Mutating a minibinder against a Ceratobasidium nucleic acid-binding protein

The target is a nucleic acid-binding protein from Ceratobasidium sp. AG-Ba, or possibly one domain of it.

Target sequence: MLAAALRTARLNARPHTPAARGFARLTIVGHLGADPEIRTTKTDRQYMSYIVATKGRLPPPAPDGTRQEPTTTWHRVYAFNESQAEYLQKLTKGSLVYVEAEYELREPVSGASPDSPEAQRQVFLRQEKIMLLKRSERSGERE

Starting binder, 76 residues: GEEEEEEEFMQEMIQKFYDILERNFKKGLSDDELYRKTMEELMEAVGGKMSPEAFERQFRRFYTALLYFLEQELQQ

This is the structural model for those sequences.
């Protein structure tokens, strides 16, 4: 039994893929909070930036019976791939998009003012993929 | 190359995918029927421009995320 299993494993074994490395990726489906923007780094490199809005679960009614709205989360996404810049510039506020982004949590910047955003851990989302699911109806007339 | 062409085709197809899935979701189909019907309708819309293997890979890649969004958006 054991010898047969070892022969089978050897015959089926190929140079195996290296052990998987850890990664963090978010899939986001939601609406653009504004038209994507062109931004420039301090070293004069261009990139795109946009916000995707998602809604949380509907909360229970308040004790007085008042209905409450879900919390909206605004995900800032950065796109450094110039080949997609033209595609991104055609998207508009309210468009429904599918996004895959690398998730990074940056450590606080040493010496930052305690009240500044840089004094806190910051979430950075680097776009890997974006696809338009549905155009915004805001830019068109409808009956 | 082929990978760039496949990605461009996927970007065009994904809007049809969402439209078909949204339409079928609203019919109240069972989970299995929703999956099968959406896949069949999208495969017909693709028109053989993608191999069956590539189609199934791309379909499975996006289906769960799109369905999850619809469940949260349309059931609330």
């Amino acid at each position: 039994m054991l010898a047969a299993a070892l022969r089978t494993a050897r015959l089926n074994a190929r140079p195996h893929t290296p052990a998987a490395r850890g990664f963090a990726r978010l899939t986001i489906v939601g609406h653009l909070g504004a038209d994507p923007e062109i931004r420039t780094t301090k070293t004069d490199r261009q990139y795109m930036s946009y916000i995707v809005a998602t809604k949380g679960r509907l909360p229970p009614p308040a004790p007085d019976g008042t209905r409450q709205e879900p919390t909206t989360t605004w995900h800032r996404v950065y796109a450094f791939n110039e080949s997609q810049a033209e595609y991104l510039q055609k998207l508009t506020k309210g468009s429904l998009v599918y996004v895959e982004a690398e998730y990074e949590l940056r450590e606080p910047v040493s010496g930052a003012s305690p009240d500044s955003p840089e004094a806190q851990r910051q979430v950075f989302l680097r776009q890997e993929k974006i696809m338009l699911l549905k155009r915004s109806e805001r830019s068109g007339e409808r009956e | 190359g082929e990978e760039e062409e496949e990605e461009e085709f996927m970007q065009e197809m994904i809007q049809k995918f969402y439209d078909i899935l949204e339409r079928n979701f609203k019919k109240g189909l069972s989970d299995d029927e929703l999956y099968r019907k959406t896949m069949e309708e999208l495969m017909e819309a693709v028109g053989g421009k993608m191999s069956p293997e590539a189609f199934e890979r791309q379909f499975r890649r996006f289906y769960t995320a799109l369905l999850y969004f619809l469940e949260q958006e349309l059931q609330q």

The site lies mostly on the target's strands, where V29, L96, Y98, M131, L132 and L133 offer a hydrophobic surface alongside charged E100, K129 and K134. Target Y87 sits in a helix, and target R57 and R67 sit in loops. Every structure here is computed, and each verdict on binding is inferred from those structures, with nothing measured.

Step 1 changes binder Q to F at position 11 in helix 1, and L to K at 66 and F to P at 69 in helix 3. The old residues touch target Y87 and M131, target L133, and target V29 and L96, respectively. Model output for these mutations: greatly impaired binding to the target. No reliable pose emerges. Proline probably disrupts the helix and lysine suits a hydrophobic contact poorly, but the effects cannot be separated.

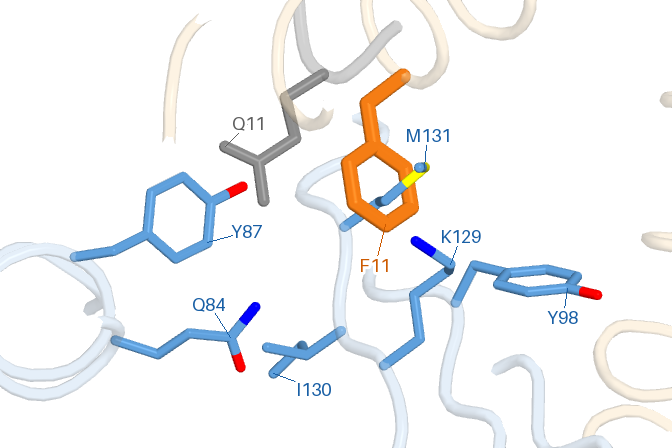
Q to F at position 11, overlaid on the earlier pose near target Y87 and M131, with the old side chain gray, the new one orange and target residues blue. Dashes in these pictures mark polar contacts in a single prediction; only those that persist from model to model count as bonds in the text.

Step 2 returns to the start and changes E to K at position 5, F to Q at 17 and Y to F at 18, all in helix 1. Only binder Y18 has a steady contact, with target L96. Summary of the prediction: an improvement. Binder F18 reaches both target L96 and L133, binder I14 adds target Y98, and binder Q15 hydrogen bonds to the target L132 backbone. Dropping the hydroxyl may suit this leucine patch, though no mutation is isolated. All three are carried forward.

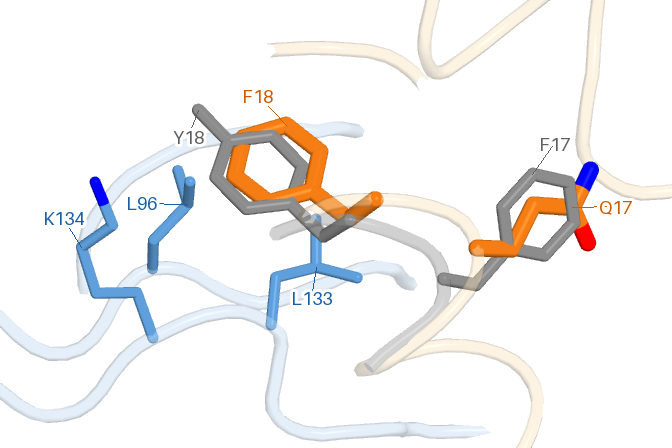
Y to F at position 18 and F to Q at 17, with target L96, L133 and K134.

Step 3 changes Q to V at position 11, R to Q at 61 and F to M at 69. In the best design so far, binder Q11 hydrogen bonds to target Y87 and the target backbone, binder R61 in helix 3 forms a salt bridge with target E100, and binder F69 covers target V29, H31 and L96. Predicted affinity goes down sharply. The binder cannot be placed with confidence, perhaps because polar anchors and an aromatic contact go together.

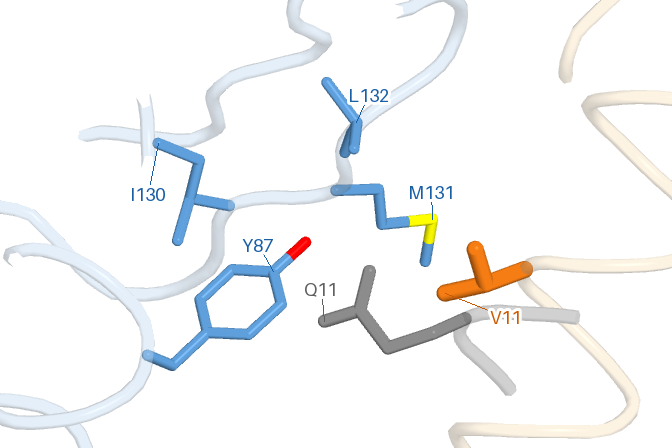
Q to V at position 11, with target Y87, I130, M131 and L132.

Step 4 changes Q to M at position 15, F to Y at 69 and Q to I at 72. Binder Q15 lies against target L132 and L133, F69 covers the target V29 patch, and Q72 in helix 3 has no steady partner. The way I see it, this is a gain for predicted binding. Binder M15 keeps both leucines, Y69 retains target V29 and L96, and I72 meets target R57. That added contact may help, but the credit cannot be divided. This becomes the best design so far.

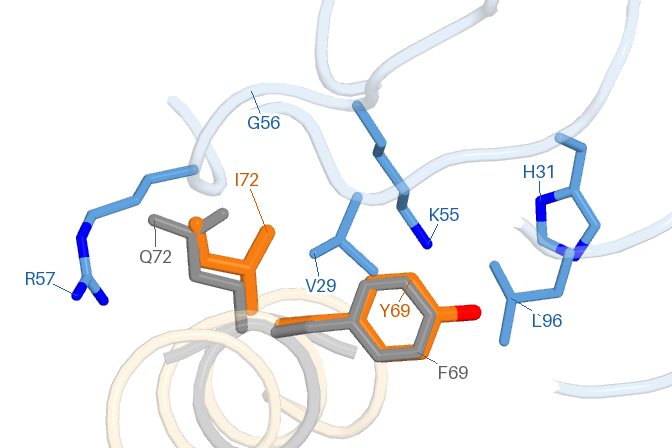
F to Y at position 69 and Q to I at 72, with target V29, R57 and L96.

Step 5 changes F to L at position 62, L to F at 66 and Q to D at 75. Binder F62 in helix 3 rests on target Y98 and M131, L66 meets target L133, and Q75 in the tail grazes target R57 and L58. Model output: impaired binding. Binder L62 keeps the same partners and F66 adds target Y98, but binder I14 loses target L133. Moving the ring may upset how the two helices share this surface.

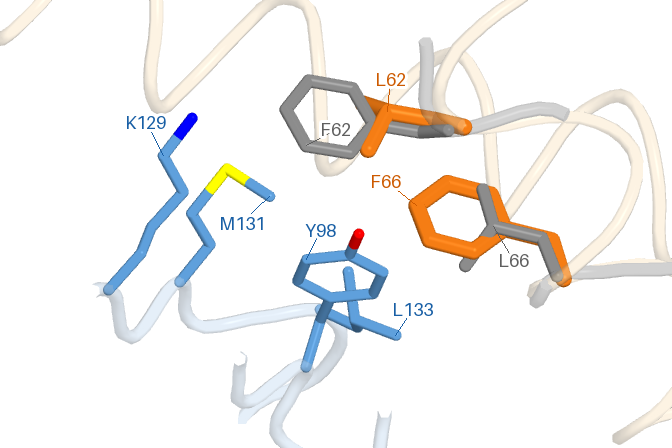
F to L at position 62 and L to F at 66, with target Y98, M131 and L133.

Step 6 changes M to Q at position 15, I to L at 20 and R to E at 60. Only binder M15 has steady contacts, with target L132 and L133. Summary of the prediction: a neutral change. Binder Q15 touches target L133 and hydrogen bonds to the target L132 backbone, which may offset lost hydrophobic contact. The step 4 design stays.

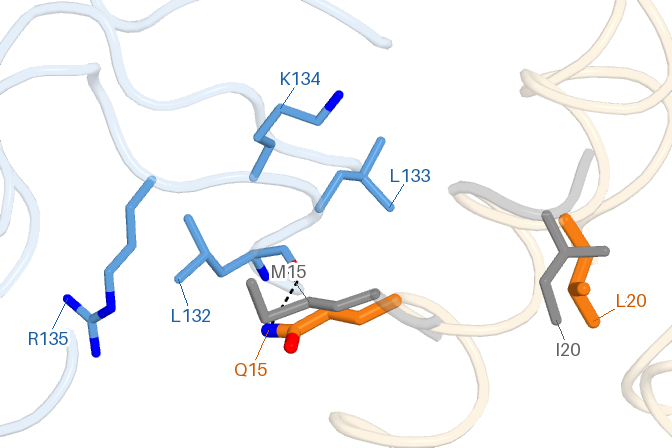
M to Q at position 15 and I to L at 20, with target L132 and L133.

Step 7 changes M to Q at position 15, G to K at 47 in a loop and Y to N at 68 in helix 3. Binder M15 sits on the two target leucines, G47 has no steady contact, and Y68 brushes target R57. Predicted affinity stays about the same. Binder Q15 regains its backbone hydrogen bond and N68 still skims target R57, so the ring at 68 seems dispensable.

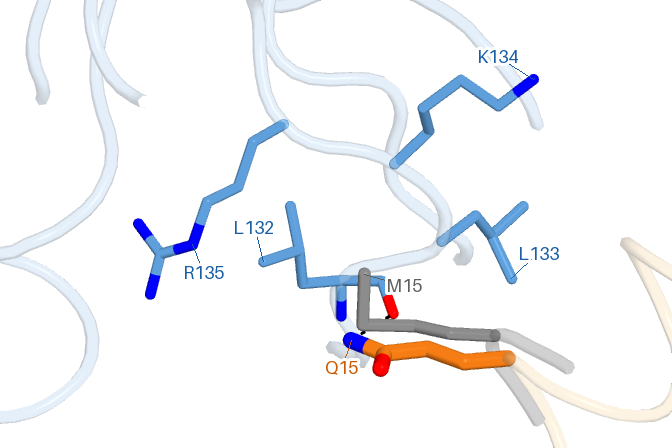
M to Q at position 15, with target L132 through R135.

Step 8 changes Q to L at position 11, I to Y at 14 and R to N at 61. Binder Q11 hydrogen bonds to target Y87 and the target L132 backbone, I14 touches target M131 and L133, and R61 pairs with target E100. The way I see it, this is a large loss for modelled binding. The pose shifts. Binder L11 meets target Y87, K90 and L132 without hydrogen bonds, Y14 keeps only target M131, and the salt bridge goes. Binder E7 also nears like-charged target E86. The lost polar contacts may have held the binder in register.

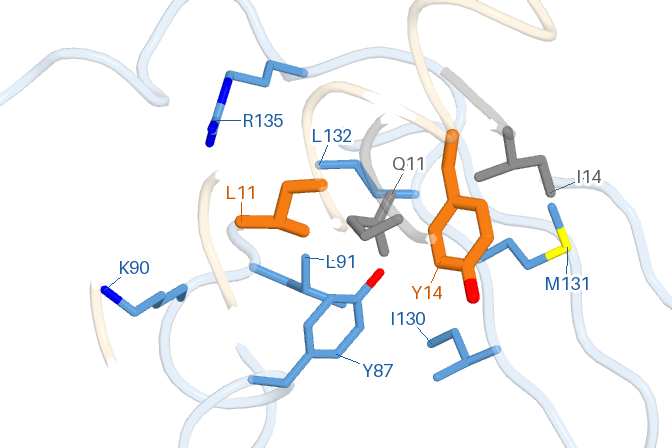
Q to L at position 11 and I to Y at 14, with the old binder overlaid on the new pose near target Y87, K90 and M131.

Step 9 changes F to Y at position 62, I to P at 72 and Q to I at 76. Binder F62 touches target Y98 and M131, I72 touches target R57, and Q76 has a backbone hydrogen bond with target R67. Model output: essentially unaltered binding. Binder Y62 adds target K129, while positions 72 and 76 let go. Either those end contacts matter little, or gains elsewhere compensate.

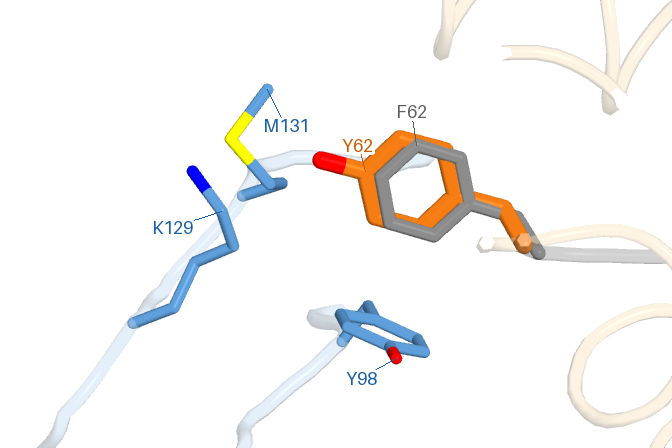
F to Y at position 62, with target Y98, K129 and M131.

Step 10 changes I to V at position 14, F to N at 62 and E to S at 73. Binder I14 and F62 share target M131, and E73 grazes target K55. Summary of the prediction: a large setback. Binder V14 loses target L133, N62 hardly reaches the target, and S73 has no steady partner. Smaller side chains probably leave the hydrophobic center poorly covered.

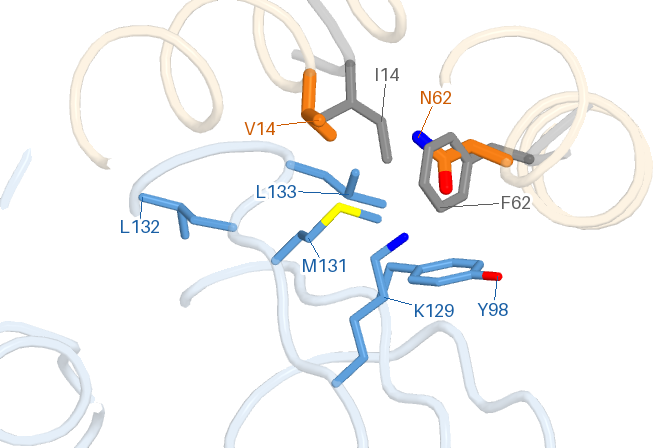
I to V at position 14 and F to N at 62, with target Y98, M131 and L133.

Step 11 changes E to K at position 3, M to Q at 15 and M to R at 43 in helix 2. Only binder M15 engages the target, at L132 and L133. Predicted affinity holds roughly level. Binder Q15 again bonds to the target backbone, and the new charges are probably tolerated because they make no steady target contact.

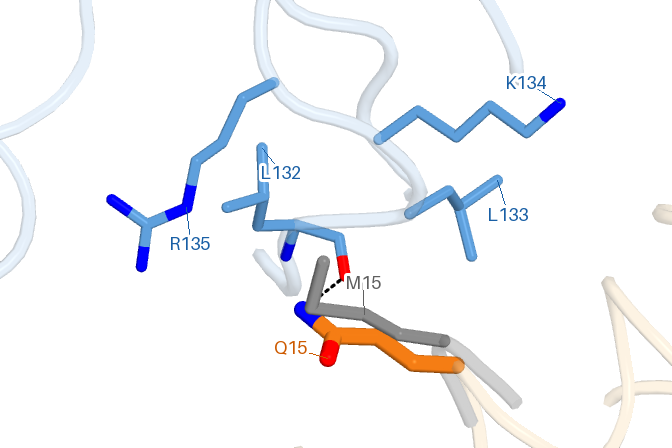
M to Q at position 15, beside target L132 and L133.

Step 12 changes M to L at position 15, E to D at 22 and Q to V at 75. Binder M15 spans target L132 and L133, E22 in helix 1 forms a salt bridge with target K134, and Q75 skims the target R57 loop. The way I see it, this is a loss for predicted binding. Binder L15 keeps only target L133, and the salt bridge disappears, plausibly because aspartate is too short. Either loss could matter.

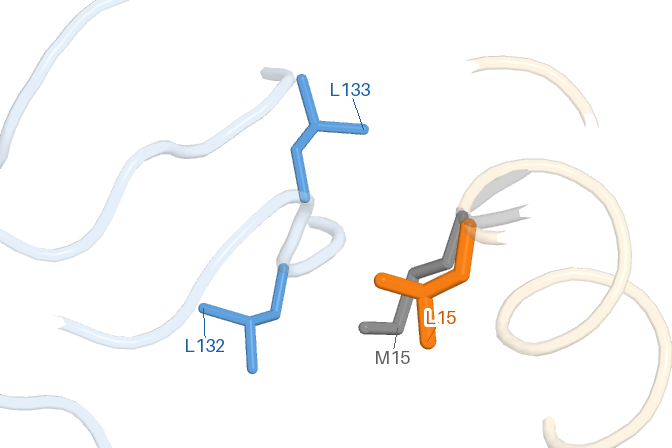
M to L at position 15, with the old binder overlaid on the new pose near target L132 and L133.

Step 13 changes Q to N at position 11, R to Q at 61 and F to I at 62. The old residues engage target Y87 and L132, target E100 and K129, and target Y98 and M131, respectively. Model output: impaired binding. Binder I62 keeps its partners, but N11 and Q61 make only glancing contact, and I14 loses target L133. Asparagine seems too short for the hydrogen bonds, and neutral glutamine cannot form the salt bridge.

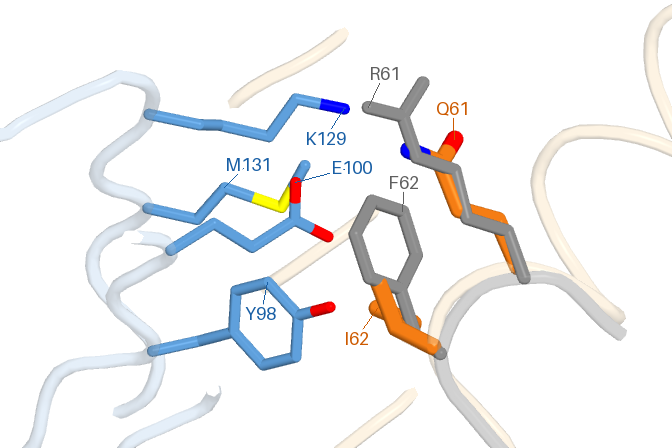
R to Q at position 61 and F to I at 62, with target Y98, E100, K129 and M131.

Step 14 changes Q to R at position 11, F to L at 62 and Y to D at 68. Binder Q11 bonds to target Y87 and L132, F62 covers target Y98 and M131, and Y68 brushes target R57. Summary of the prediction: a setback. Binder R11 leans on target Y87 without the hydrogen bonds, a likely cost. Binder L62 keeps its partners, but I14 again loses target L133, hinting that the ring at 62 supports neighboring contacts.

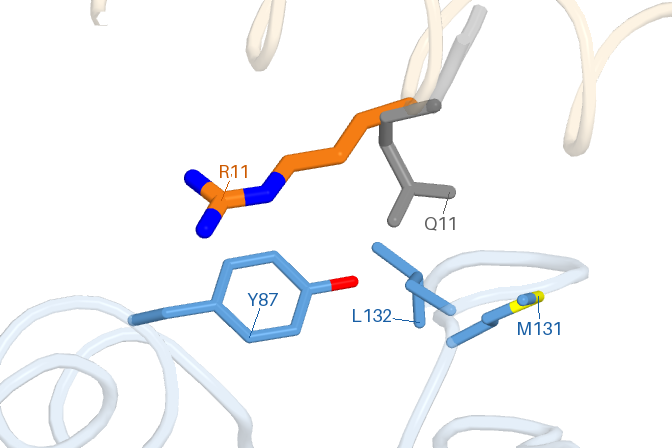
Q to R at position 11, with target Y87, M131 and L132.

Step 15 changes Y to G at position 69, E to L at 73 and Q to V at 75. Binder Y69 rests on target V29 and L96, while the others only graze the target. Predicted affinity goes down steeply. The pose shifts, with binder G69 scarcely reaching target V29 and L73 settling on target L96. Glycine removes the ring and may loosen helix 3, which the new leucine apparently cannot make up for.

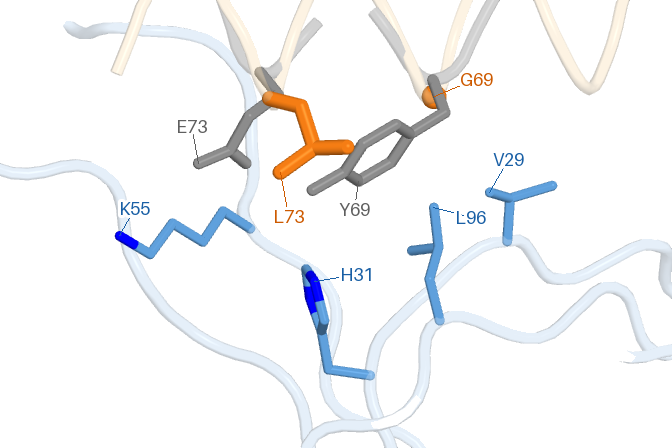
Y to G at position 69 and E to L at 73, with target V29, K55 and L96.

Step 16 changes I to V at position 14, Y to L at 68 and E to Q at 71. Binder I14 touches target M131 and L133, and the others brush target R57. The way I see it, this is a non-event for predicted binding. Binder V14 keeps only target M131, and both light contacts fade. Since valine is tolerated here, the drop in step 10 more likely reflects asparagine at 62.

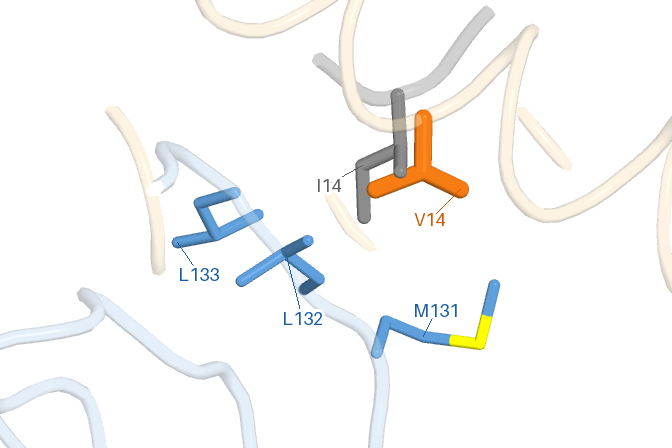
I to V at position 14, with target M131, L132 and L133.

Step 17 changes M to A at position 10, I to F at 14 and Q to K at 75. Binder M10 grazes target M131, I14 sits on target M131 and L133, and Q75 skims target R57 and L58. Model output: impaired binding. Binder F14 adds target Y98 and L132, so the contacts do not explain the result. Crowding is possible, and would also fit tyrosine in step 8.

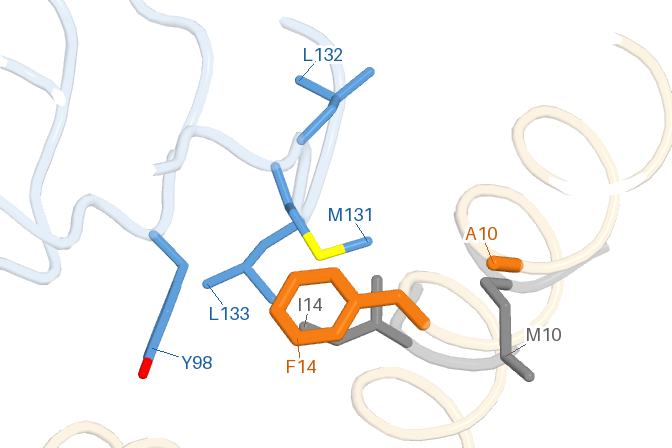
I to F at position 14 and M to A at 10, with target Y98, M131 and L133.

Step 18 changes M to Q at position 15, E to A at 40 and T to D at 64. Binder M15 lies on target L132 and L133, and the others lack steady partners. Summary of the prediction: a neutral change. Binder Q15 touches both leucines and bonds to the backbone. Its repeated tolerance suggests that the gain in step 4 owes more to position 69 or 72.

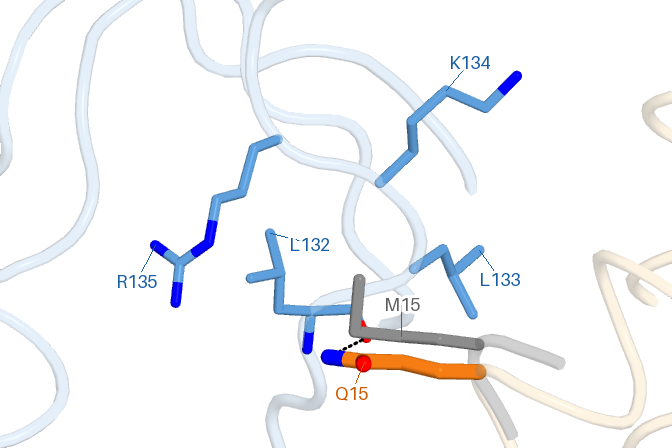
M to Q at position 15, near target L132, L133 and K134.

Step 19 changes F to Q at position 18, F to K at 62 and I to T at 72. The old residues touch target L96 and L133, target Y98 and M131, and target R57, respectively. Predicted affinity goes down. Binder Q18 and K62 keep those partners, but T72 disengages and binder R61 loses its salt bridge. Binder K62 also sits near target K129, so charge repulsion and polar groups on a hydrophobic surface may both contribute.

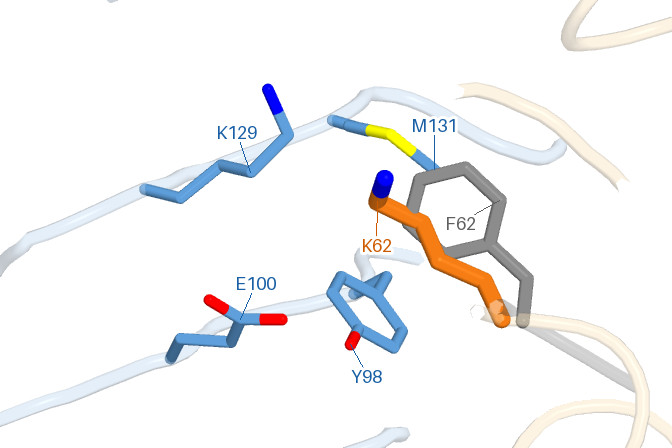
F to K at position 62, with target Y98, E100, K129 and M131.

The best design overall comes from step 4, and its predicted interface is confident. It carries E to K at position 5, Q to M at 15, F to Q at 17, Y to F at 18, F to Y at 69 and Q to I at 72.

Final binder: GEEEKEEEFMQEMIMKQFDILERNFKKGLSDDELYRKTMEELMEAVGGKMSPEAFERQFRRFYTALLYYLEIELQQ

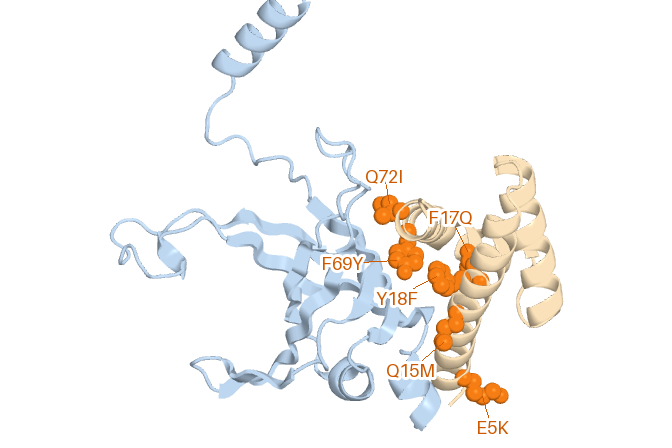
The final complex, with the target pale blue, the binder pale orange and side chains that differ from the start as orange spheres.

The predictions favor a binder whose helices 1 and 3 cover the target's strands with hydrophobic side chains. That means I or V at 14 against target M131, F at 18 against target L96 and L133, F or Y at 62 against target Y98 and M131, and an aromatic ring at 69 over target V29 and L96. Binder A65 and L66 complete this face, position 15 accepts M or Q, and I72 offers a possibly dispensable contact with target R57.

Around that center, the predictions favor long polar side chains: Q at 11 for target Y87 and the target L132 backbone, E at 22 for target K134, and R at 61 for target E100. They disfavor shortening those residues, a ring at 14, anything nonaromatic at 62, and glycine or proline at 69, although each preference is inferred from mutations made in groups.